Biochemist: The target is a galectin, one of a family of sugar-binding proteins, and the sequence shown may be one domain of it. Target: MRKLVFALNLTCYPFSYGFVINLGQGTDKLNLHFNPRFSESTIACNSLDGSNWGQEQRADHLCFSPGSEVKFTVTFESDKFKVKLPDGHELTFPNRLGHSHLSYLSVRGGFNTTSFKLKE
The binder is a nanobody, numbered sequentially along the chain shown. Starting design: QVQLQESGGGLVQAGGSLRLSCAASGNISRISIMGWYRQAPGKEREFVASIIRNGRAYYADSVKGRFTISRDNAKNTVYLQMNSLKPEDTAVYYCAVLERIRPHDPDERYYWGQGTQVTVSS

Predicted starting complex, target first:
Amino acid sequence: MRKLVFALNLTCYPFSYGFVINLGQGTDKLNLHFNPRFSESTIACNSLDGSNWGQEQRADHLCFSPGSEVKFTVTFESDKFKVKLPDGHELTFPNRLGHSHLSYLSVRGGFNTTSFKLKE
Amino acid sequence: QVQLQESGGGLVQAGGSLRLSCAASGNISRISIMGWYRQAPGKEREFVASIIRNGRAYYADSVKGRFTISRDNAKNTVYLQMNSLKPEDTAVYYCAVLERIRPHDPDERYYWGQGTQVTVSS
């Protein structure tokens, strides 16, 4: 089974809520909603199935600041997502919805994108 | 909706200090970030400083070390202590707040004050 791997570089706005990376099959089917929130000094992860959000999983390891350039890598291993943060710390989030085909990617929020690289 | 009331601007000599205040009222439960921008004549509005609910602050390089932002969450008020003022700090200073509309939506609603003039003379 092939992994999906991509790296993303962002320059975040200094006055911003944060940003969101969504992975799934469409706007209403998200296996991963990855949401660093500067306003709450947390990283929130969740899933969306139709109109139903799952239980939010929070991590207190927000290792980057608004106004900075950040680089991270997302790896999908069918049963979970792994997100490598700029300092090398790795977060995990289970694939609650069970779908192994990711056909939708969005990146939204207060940033300028500097690069995106799909691996594999 | 959120209303912002700024105060504390004025005329000061170079090297002097001023403290700006901005009180937020109205539907303040979703205010996440408070901060300051400034606009000098003929220039674009520029970021000065911001502060989140837990007190973590961020500064533009041009003011770092001279300006201090703080907030009183109980009063929903943000302050900007401006020390070692220079003529190039002369601008209209705008209070800004960011409201998070929905927990999962990255779209943000910005509210701006009317601005307070800061003039630094040599």
How does it sit?

Structural biologist: Mostly through CDR3, around the target's F15 and Y17. The binder's L98 packs on F15, S16 and Y17, while Y110 packs on F15 and hydrogen-bonds to its backbone. R100 lies on Y17, between the target's R37, a like charge, and E40, its salt-bridge partner. Further along, H104 meets W53, P106 meets V20, R108 and G109, and D107 pairs with R108. From CDR1, I33 touches F15, Y17 and S39; from CDR2, I52 touches S39 and Y58 reaches S65 and P66. Structures and binding changes alike are computational predictions, and no measurement has confirmed them.

Biochemist: Start in CDR2. What verdict would you give I52Y for binding the target?

Structural biologist: Neutral; predicted binding is flat, so the working design keeps I52. The isoleucine packs on S39. Y52 keeps that contact, adds F38 and P66, and hydrogen-bonds to the backbone of S16. However, the binder's I33 loses S39, which may offset some of the gain.

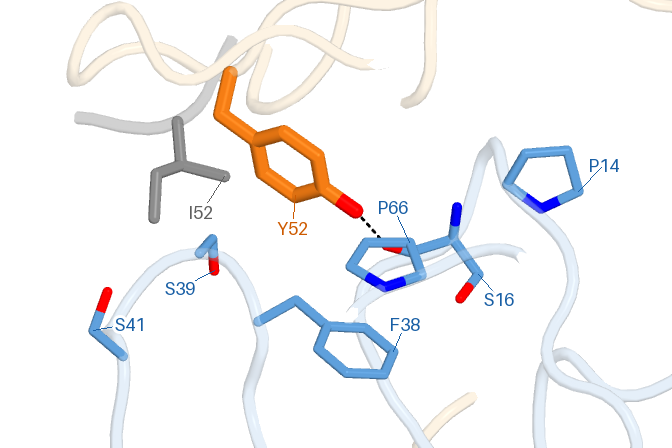
Close-up of I52Y, with the old side chain in gray, the new one in orange and target residues including S16, F38, S39 and P66 in blue. Each close-up shows one of several predicted models, with close polar atoms joined by dashes; the description keeps to bonds found in a majority of the models.

Biochemist: Now two CDR3 mutations together, A96V and R100V. Does the variant enhance binding to the target?

Structural biologist: Yes, it is predicted to enhance binding, and both mutations are carried forward. V96 still packs on F15, with a larger side chain than alanine. V100 keeps Y17 but gives up the salt bridge with E40, along with the like charge near R37. Losing that repulsion may help, though the pair can't be separated. Elsewhere, R56 gains a hydrogen bond to S41, H104 gains one from its backbone to H33, and P106 reaches Y17, while D107 loses R108.

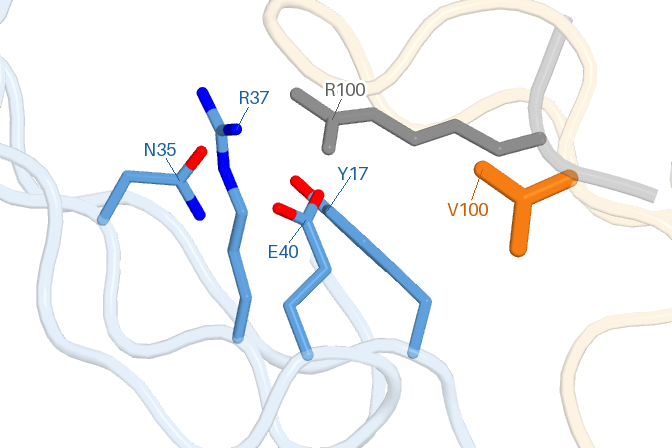
Close-up of R100V, with target residues Y17, N35, R37 and E40.

Biochemist: Next, L98P with P103E, also in CDR3. Does this pair reduce the binder's affinity for the target?

Structural biologist: Yes, predicted affinity falls a long way, so neither is kept. In the working design L98 packs on F15 and Y17, and the backbone of P103 hydrogen-bonds to Y17. With both mutations, the model gives no placement worth trusting. Proline offers less greasy surface than leucine, which may matter, but the pair doesn't show which mutation does the harm.

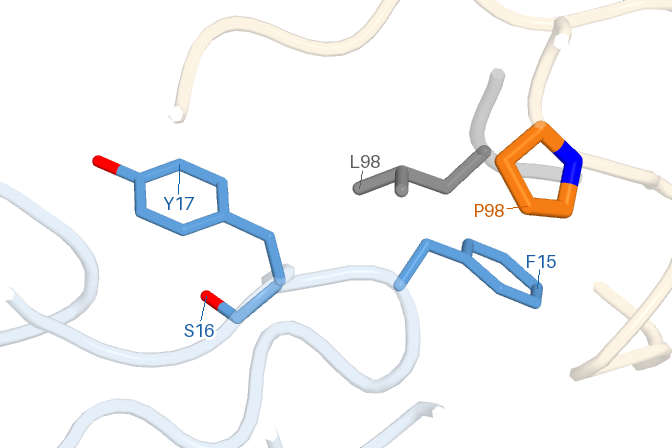
Close-up of L98P, from the variant with P103E, with target residues F15, S16 and Y17.

Biochemist: Here is a statement: L98P with P103G would impair recognition of the target. True?

Structural biologist: True; recognition is predicted to be badly impaired, and the working design stands. The same contacts to F15 and Y17 are at stake, and again the binder can't be placed reliably. L98P is common to both variants, which makes it a suspect, but it has not been tried alone.

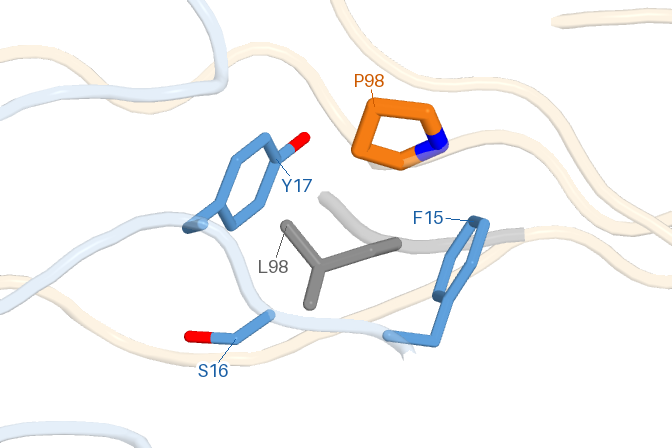
Close-up of L98P, from the variant with P103G, with target residues F15, S16 and Y17.

Biochemist: Back to CDR2. Is Y58P a neutral change as far as binding goes?

Structural biologist: No, it's predicted to be strongly detrimental, so Y58 stays. Both residues pack on P66, but proline is smaller and lacks the aromatic ring, a likely reason for the fall. Nearby contacts also shift: I52 trades S39 for F38, I33 loses S39, and R56 loses its hydrogen bond to S41. New contacts from N54 to S41 and P103 to R37 don't make up for it.

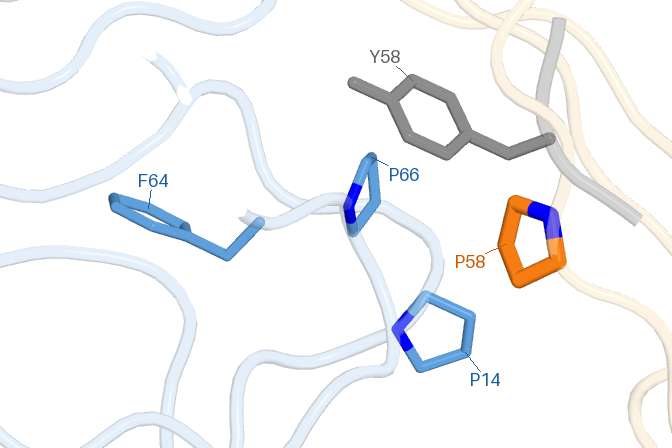
Close-up of Y58P, with target residues P14, F64 and P66.

Biochemist: Judge the variant with V96Y and D105G: does binding to the target drop?

Structural biologist: Yes, it drops sharply in the predictions, and neither mutation is adopted. V96 packs on F15, and D105 forms a salt bridge with R108 that glycine, having no side chain, cannot make. No dependable pose comes out for the variant. Tyrosine is far bulkier than valine and may not fit at 96, but the two effects remain tangled.

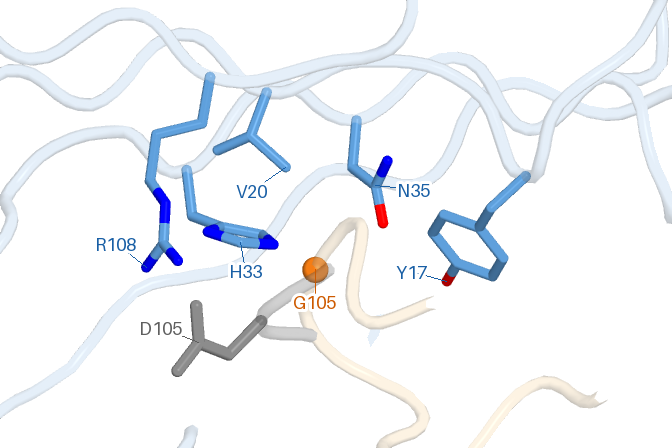
Close-up of D105G, from the variant with V96Y, with target residues including Y17, V20 and R108.

Biochemist: What verdict would you give I52A with L98F for binding the target?

Structural biologist: Unfavourable; predicted binding goes down by a large margin, and the working design is unchanged. I52 packs on S39, and L98 on F15 and Y17. Alanine offers less surface at 52, while phenylalanine puts a bulkier ring at 98. Either might be to blame, and the model, with no reliable placement, can't say which.

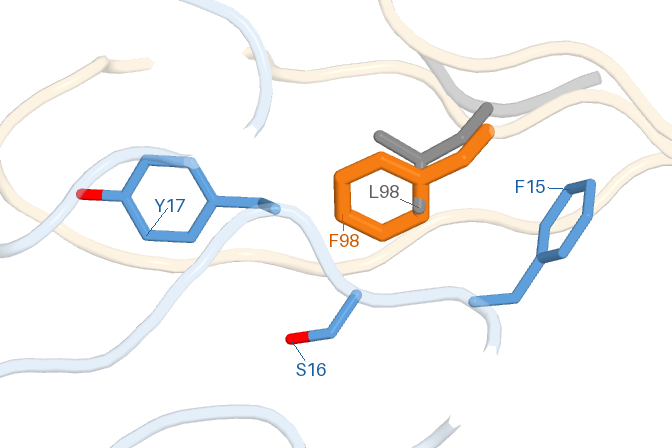
Close-up of L98F, from the variant with I52A, with target residues F15, S16 and Y17.

Biochemist: Does the Y110K variant enhance binding of the binder to the target?

Structural biologist: Yes, it is predicted to enhance binding, and K110 joins the working design. The contacts don't explain why. Tyrosine and lysine both pack on F15, and both hydrogen-bond to its backbone through the side chain. The mutation swaps an aromatic ring for a flexible, positively charged chain, but nothing listed at the interface accounts for the gain.

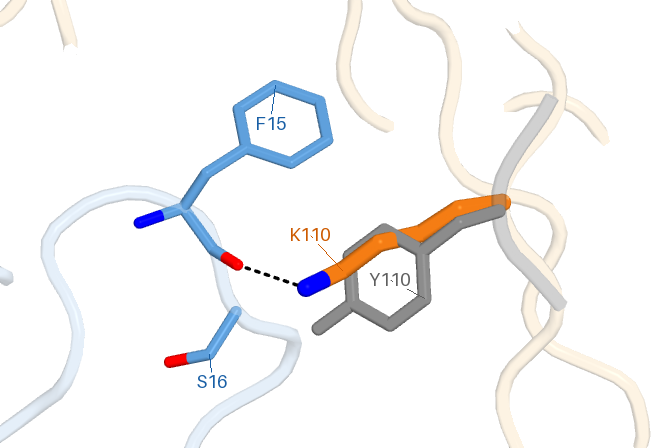
Close-up of Y110K, with target residues F15 and S16.

Biochemist: Now two tyrosines side by side in CDR3, H104Y and D105Y. Do they reduce the binder's affinity for the target?

Structural biologist: No, predicted affinity seems steady, and the working design keeps H104 and D105. H104 packs on W53 and hydrogen-bonds to H33 through its backbone. Y104 packs on both H33 and W53, and hydrogen-bonds to N46 and E56. Y105, though, gives up the salt bridge with R108 and only grazes W53 and R108. Gain and loss may roughly cancel.

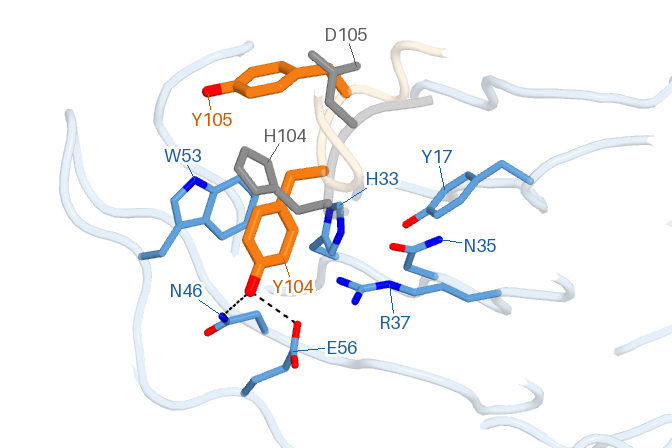
Close-up of H104Y and D105Y, with target residues including H33, N46, W53 and E56.

Biochemist: Another statement: V96A with V100P would impair recognition of the target. True?

Structural biologist: True, recognition is predicted to be impaired, so both valines stay. The replacements still touch the same partners, F15 for 96 and Y17 for 100, but alanine has less greasy surface to offer F15. Around them, H104 loses H33, P106 loses Y17 and K110 loses its hydrogen bond to F15. D107 regains its salt bridge with R108, apparently without enough benefit. The two mutations share the blame.

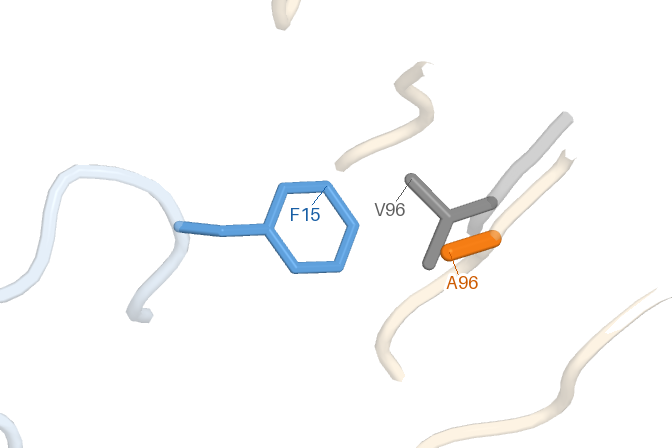
Close-up of V96A, from the variant with V100P, with target residue F15.

Biochemist: Take three at once: G35N in CDR1, I52V in CDR2 and V100A in CDR3. Is this a neutral change as far as binding goes?

Structural biologist: No, it's predicted to be highly detrimental, and none of the three is kept. G35 lies at the edge of F15, I52 packs on S39 and V100 on Y17. The variant has no trustworthy pose. Asparagine adds a polar side chain where glycine has none, which may crowd that spot, but the trio can't be pulled apart.

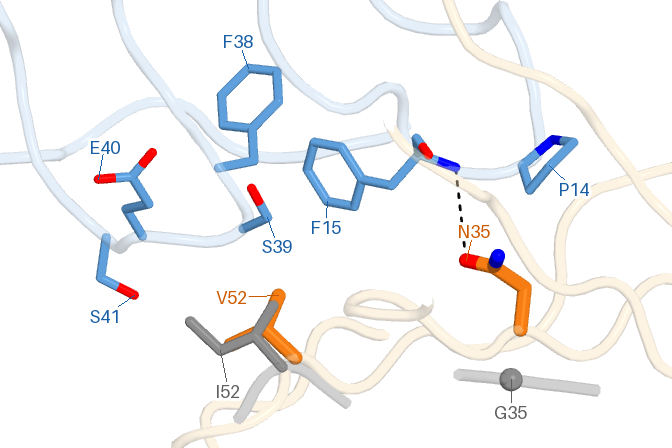
Close-up of I52V and G35N, from the variant with V100A, with target residues including F15, F38 and S39.

Biochemist: Judge the V97M variant, in CDR3: does binding to the target drop?

Structural biologist: No, it holds steady in the predictions, and V97 remains. Valine and methionine are both greasy, and both make only marginal contact with F15, so the position probably has little influence. F47 does lose F15 and P106 loses V20, with no predicted penalty overall.

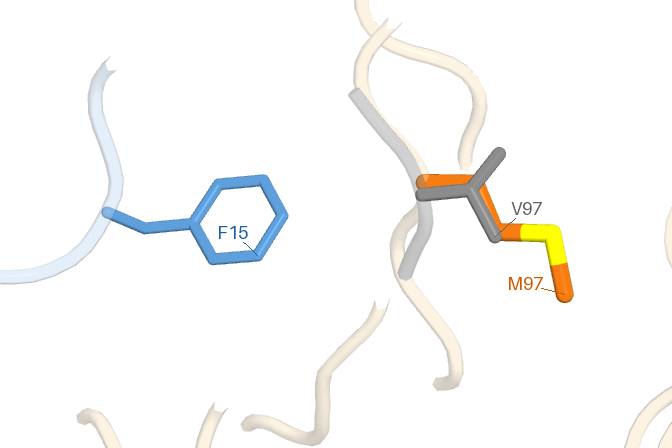
Close-up of V97M, with target residue F15.

Biochemist: What verdict would you give I33N, G35P and L98M together for binding the target?

Structural biologist: Unfavourable; predicted binding goes down steeply, and the working design stays put. I33 packs on F15 and S39, L98 on F15 and S16, and G35 sits just beside F15. Asparagine puts a polar group where a greasy one met F15, a plausible cost. With three mutations and no believable placement, the fault can't be assigned.

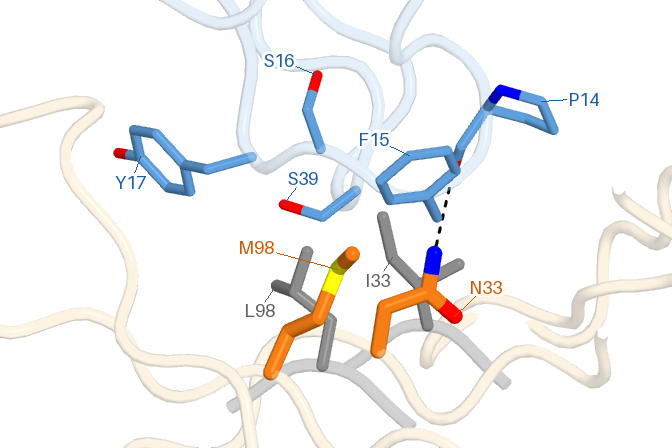
Close-up of I33N and L98M, from the variant with G35P, with target residues including F15, S16 and S39.

Biochemist: Does the variant with G35Y and P106S enhance binding of the binder to the target?

Structural biologist: No, it is predicted to reduce binding greatly, so G35 and P106 stay. Y35 actually gains contacts, packing on F15 and hydrogen-bonding to its backbone. But I33 and F47 both lose F15, perhaps crowded out by the large ring, and Y58 loses S65. P106 packs on Y17, V20, R108 and G109, whereas S106 makes only loose contact there. P103 picks up Y17. Which mutation costs more is unresolved.

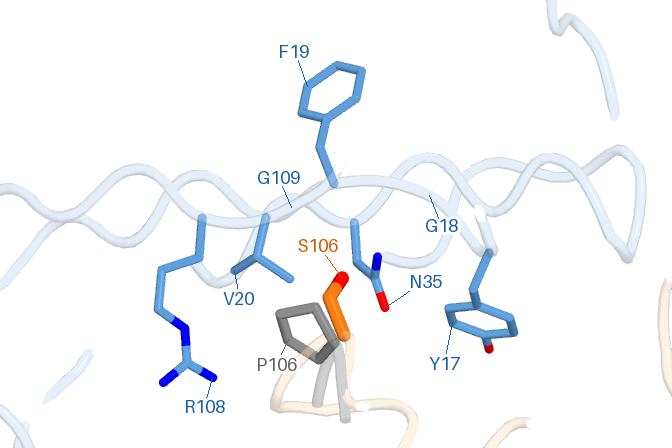
Close-up of P106S, from the variant with G35Y, with target residues including Y17, V20, R108 and G109.

Biochemist: Do I33L, P103R and P106R together reduce the binder's affinity for the target?

Structural biologist: Yes, predicted affinity seems to decrease, and none is carried forward. L33 keeps F15 but swaps S39 for S16. R103 finds a salt bridge with E40, yet brings its positive charge close to the target's R37 and R58, a likely drawback. R106 packs on G18, F19 and V20, and hydrogen-bonds to the backbone of G18. Meanwhile D105 loses R108 and K110 loses its hydrogen bond to F15. The three effects are not separated.

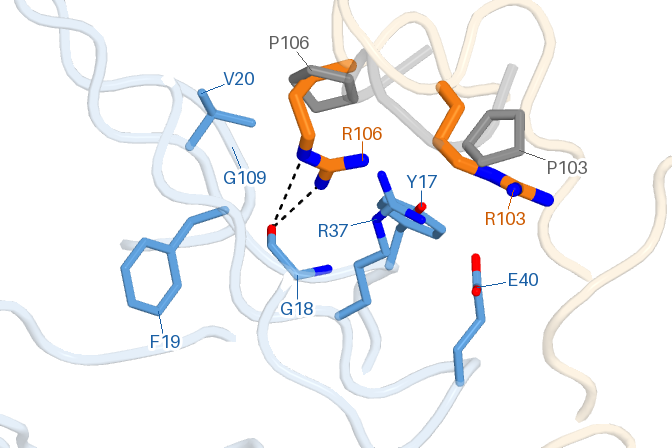
Close-up of P106R and P103R, from the variant with I33L, with target residues including G18, V20, R37 and E40.

Biochemist: Statement: H104Y, D105Y and P106A together would impair recognition of the target. True?

Structural biologist: Not true; recognition is predicted to improve greatly, and all three enter the working design. Y104 packs on H33, N46, W53 and E56, with hydrogen bonds to N46 and E56. Y105 now hydrogen-bonds to W53 in place of D105's salt bridge with R108. A106 keeps Y17 and R108 but drops V20 and G109, and P103 gains R37. The two tyrosines alone were predicted neutral on the same background, so adding P106A makes the difference in their company. The smaller alanine may give them room.

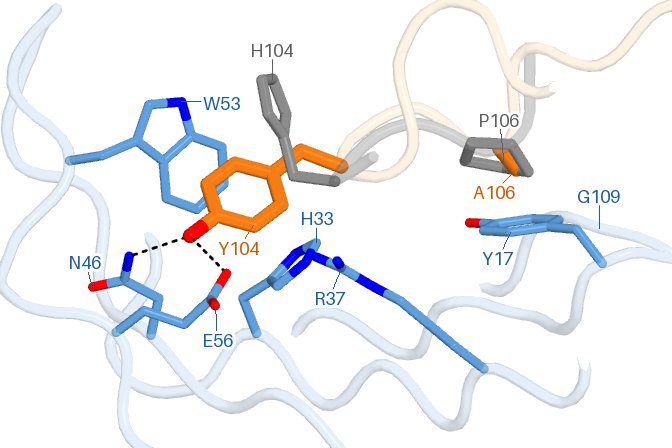
Close-up of H104Y and P106A, from the variant with D105Y, with target residues including Y17, N46, W53 and E56.

Biochemist: Is I52V, on its own this time, a neutral change as far as binding goes?

Structural biologist: Yes, it's predicted neutral, and I52 stays. Isoleucine packs on S39, while the slightly smaller valine just skims F38 and S39. E108 gains a contact with S16. Both side chains are greasy and similar in size, which fits the flat result.

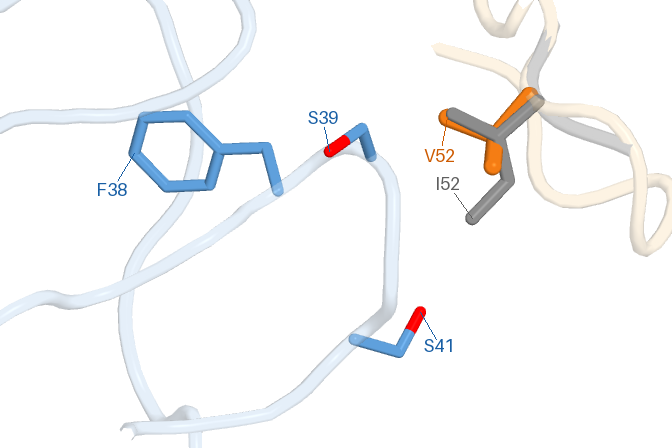
Close-up of I52V, with target residues F38, S39 and S41.

Biochemist: Judge the I33Q variant: does binding to the target drop?

Structural biologist: Yes, it drops in the predictions, so I33 is retained. Glutamine still packs on F15 but loses S39, and its polar side chain probably suits F15 less well than isoleucine. S32 picks up a hydrogen bond to S39, and L98 and E108 reach Y17. Against that, P103 loses both Y17 and R37, and Y104 loses N46.

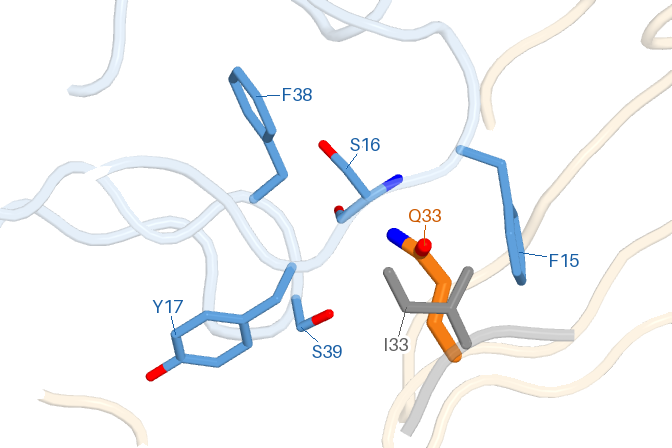
Close-up of I33Q, with target residues including F15, Y17 and S39.

Biochemist: Which design comes out on top?

Structural biologist: The one carrying A96V, R100V, H104Y, D105Y, P106A and Y110K, predicted to bind far better than the start. Final design: QVQLQESGGGLVQAGGSLRLSCAASGNISRISIMGWYRQAPGKEREFVASIIRNGRAYYADSVKGRFTISRDNAKNTVYLQMNSLKPEDTAVYYCVVLEVIRPYYADERKYWGQGTQVTVSS

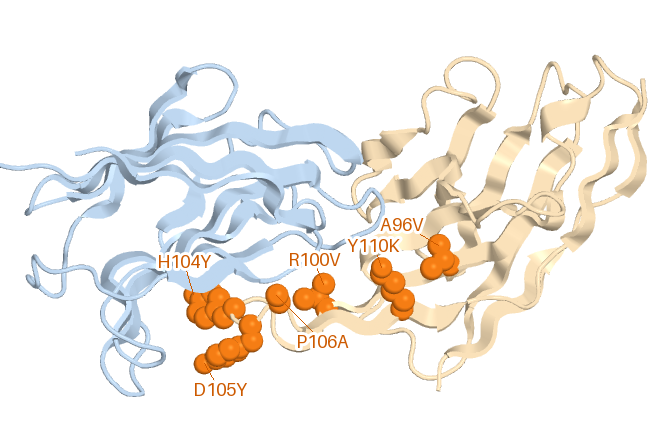
The whole final complex, with the target in pale blue, the binder in pale orange and the side chains that differ from the start as orange spheres.

Biochemist: So what does this target want from a binder?

Structural biologist: The predictions favor a greasy patch over F15 and Y17. Position 33 wants isoleucine, since glutamine alone weakens predicted binding. Position 96 favors valine: alanine and tyrosine both appear in losing variants, though never alone. L98 is best left as leucine, because proline, phenylalanine and methionine all came with large predicted losses, always in company. G35 looks equally unwelcoming to change, with the same doubt. Y58 should keep its ring; proline there is costly by itself.

Position 52 is more forgiving, as isoleucine, valine and tyrosine score alike, and 97 hardly matters. Lysine is favored at 110, for reasons the contacts don't reveal.

Towards H33, N46, W53 and E56, the predictions favor tyrosines at 104 and 105, which pack and hydrogen-bond, with a small alanine at 106 beside them. Finally, be wary of positive charge near R37: removing R100 accompanied a gain and adding R103 a loss, though other mutations came along both times.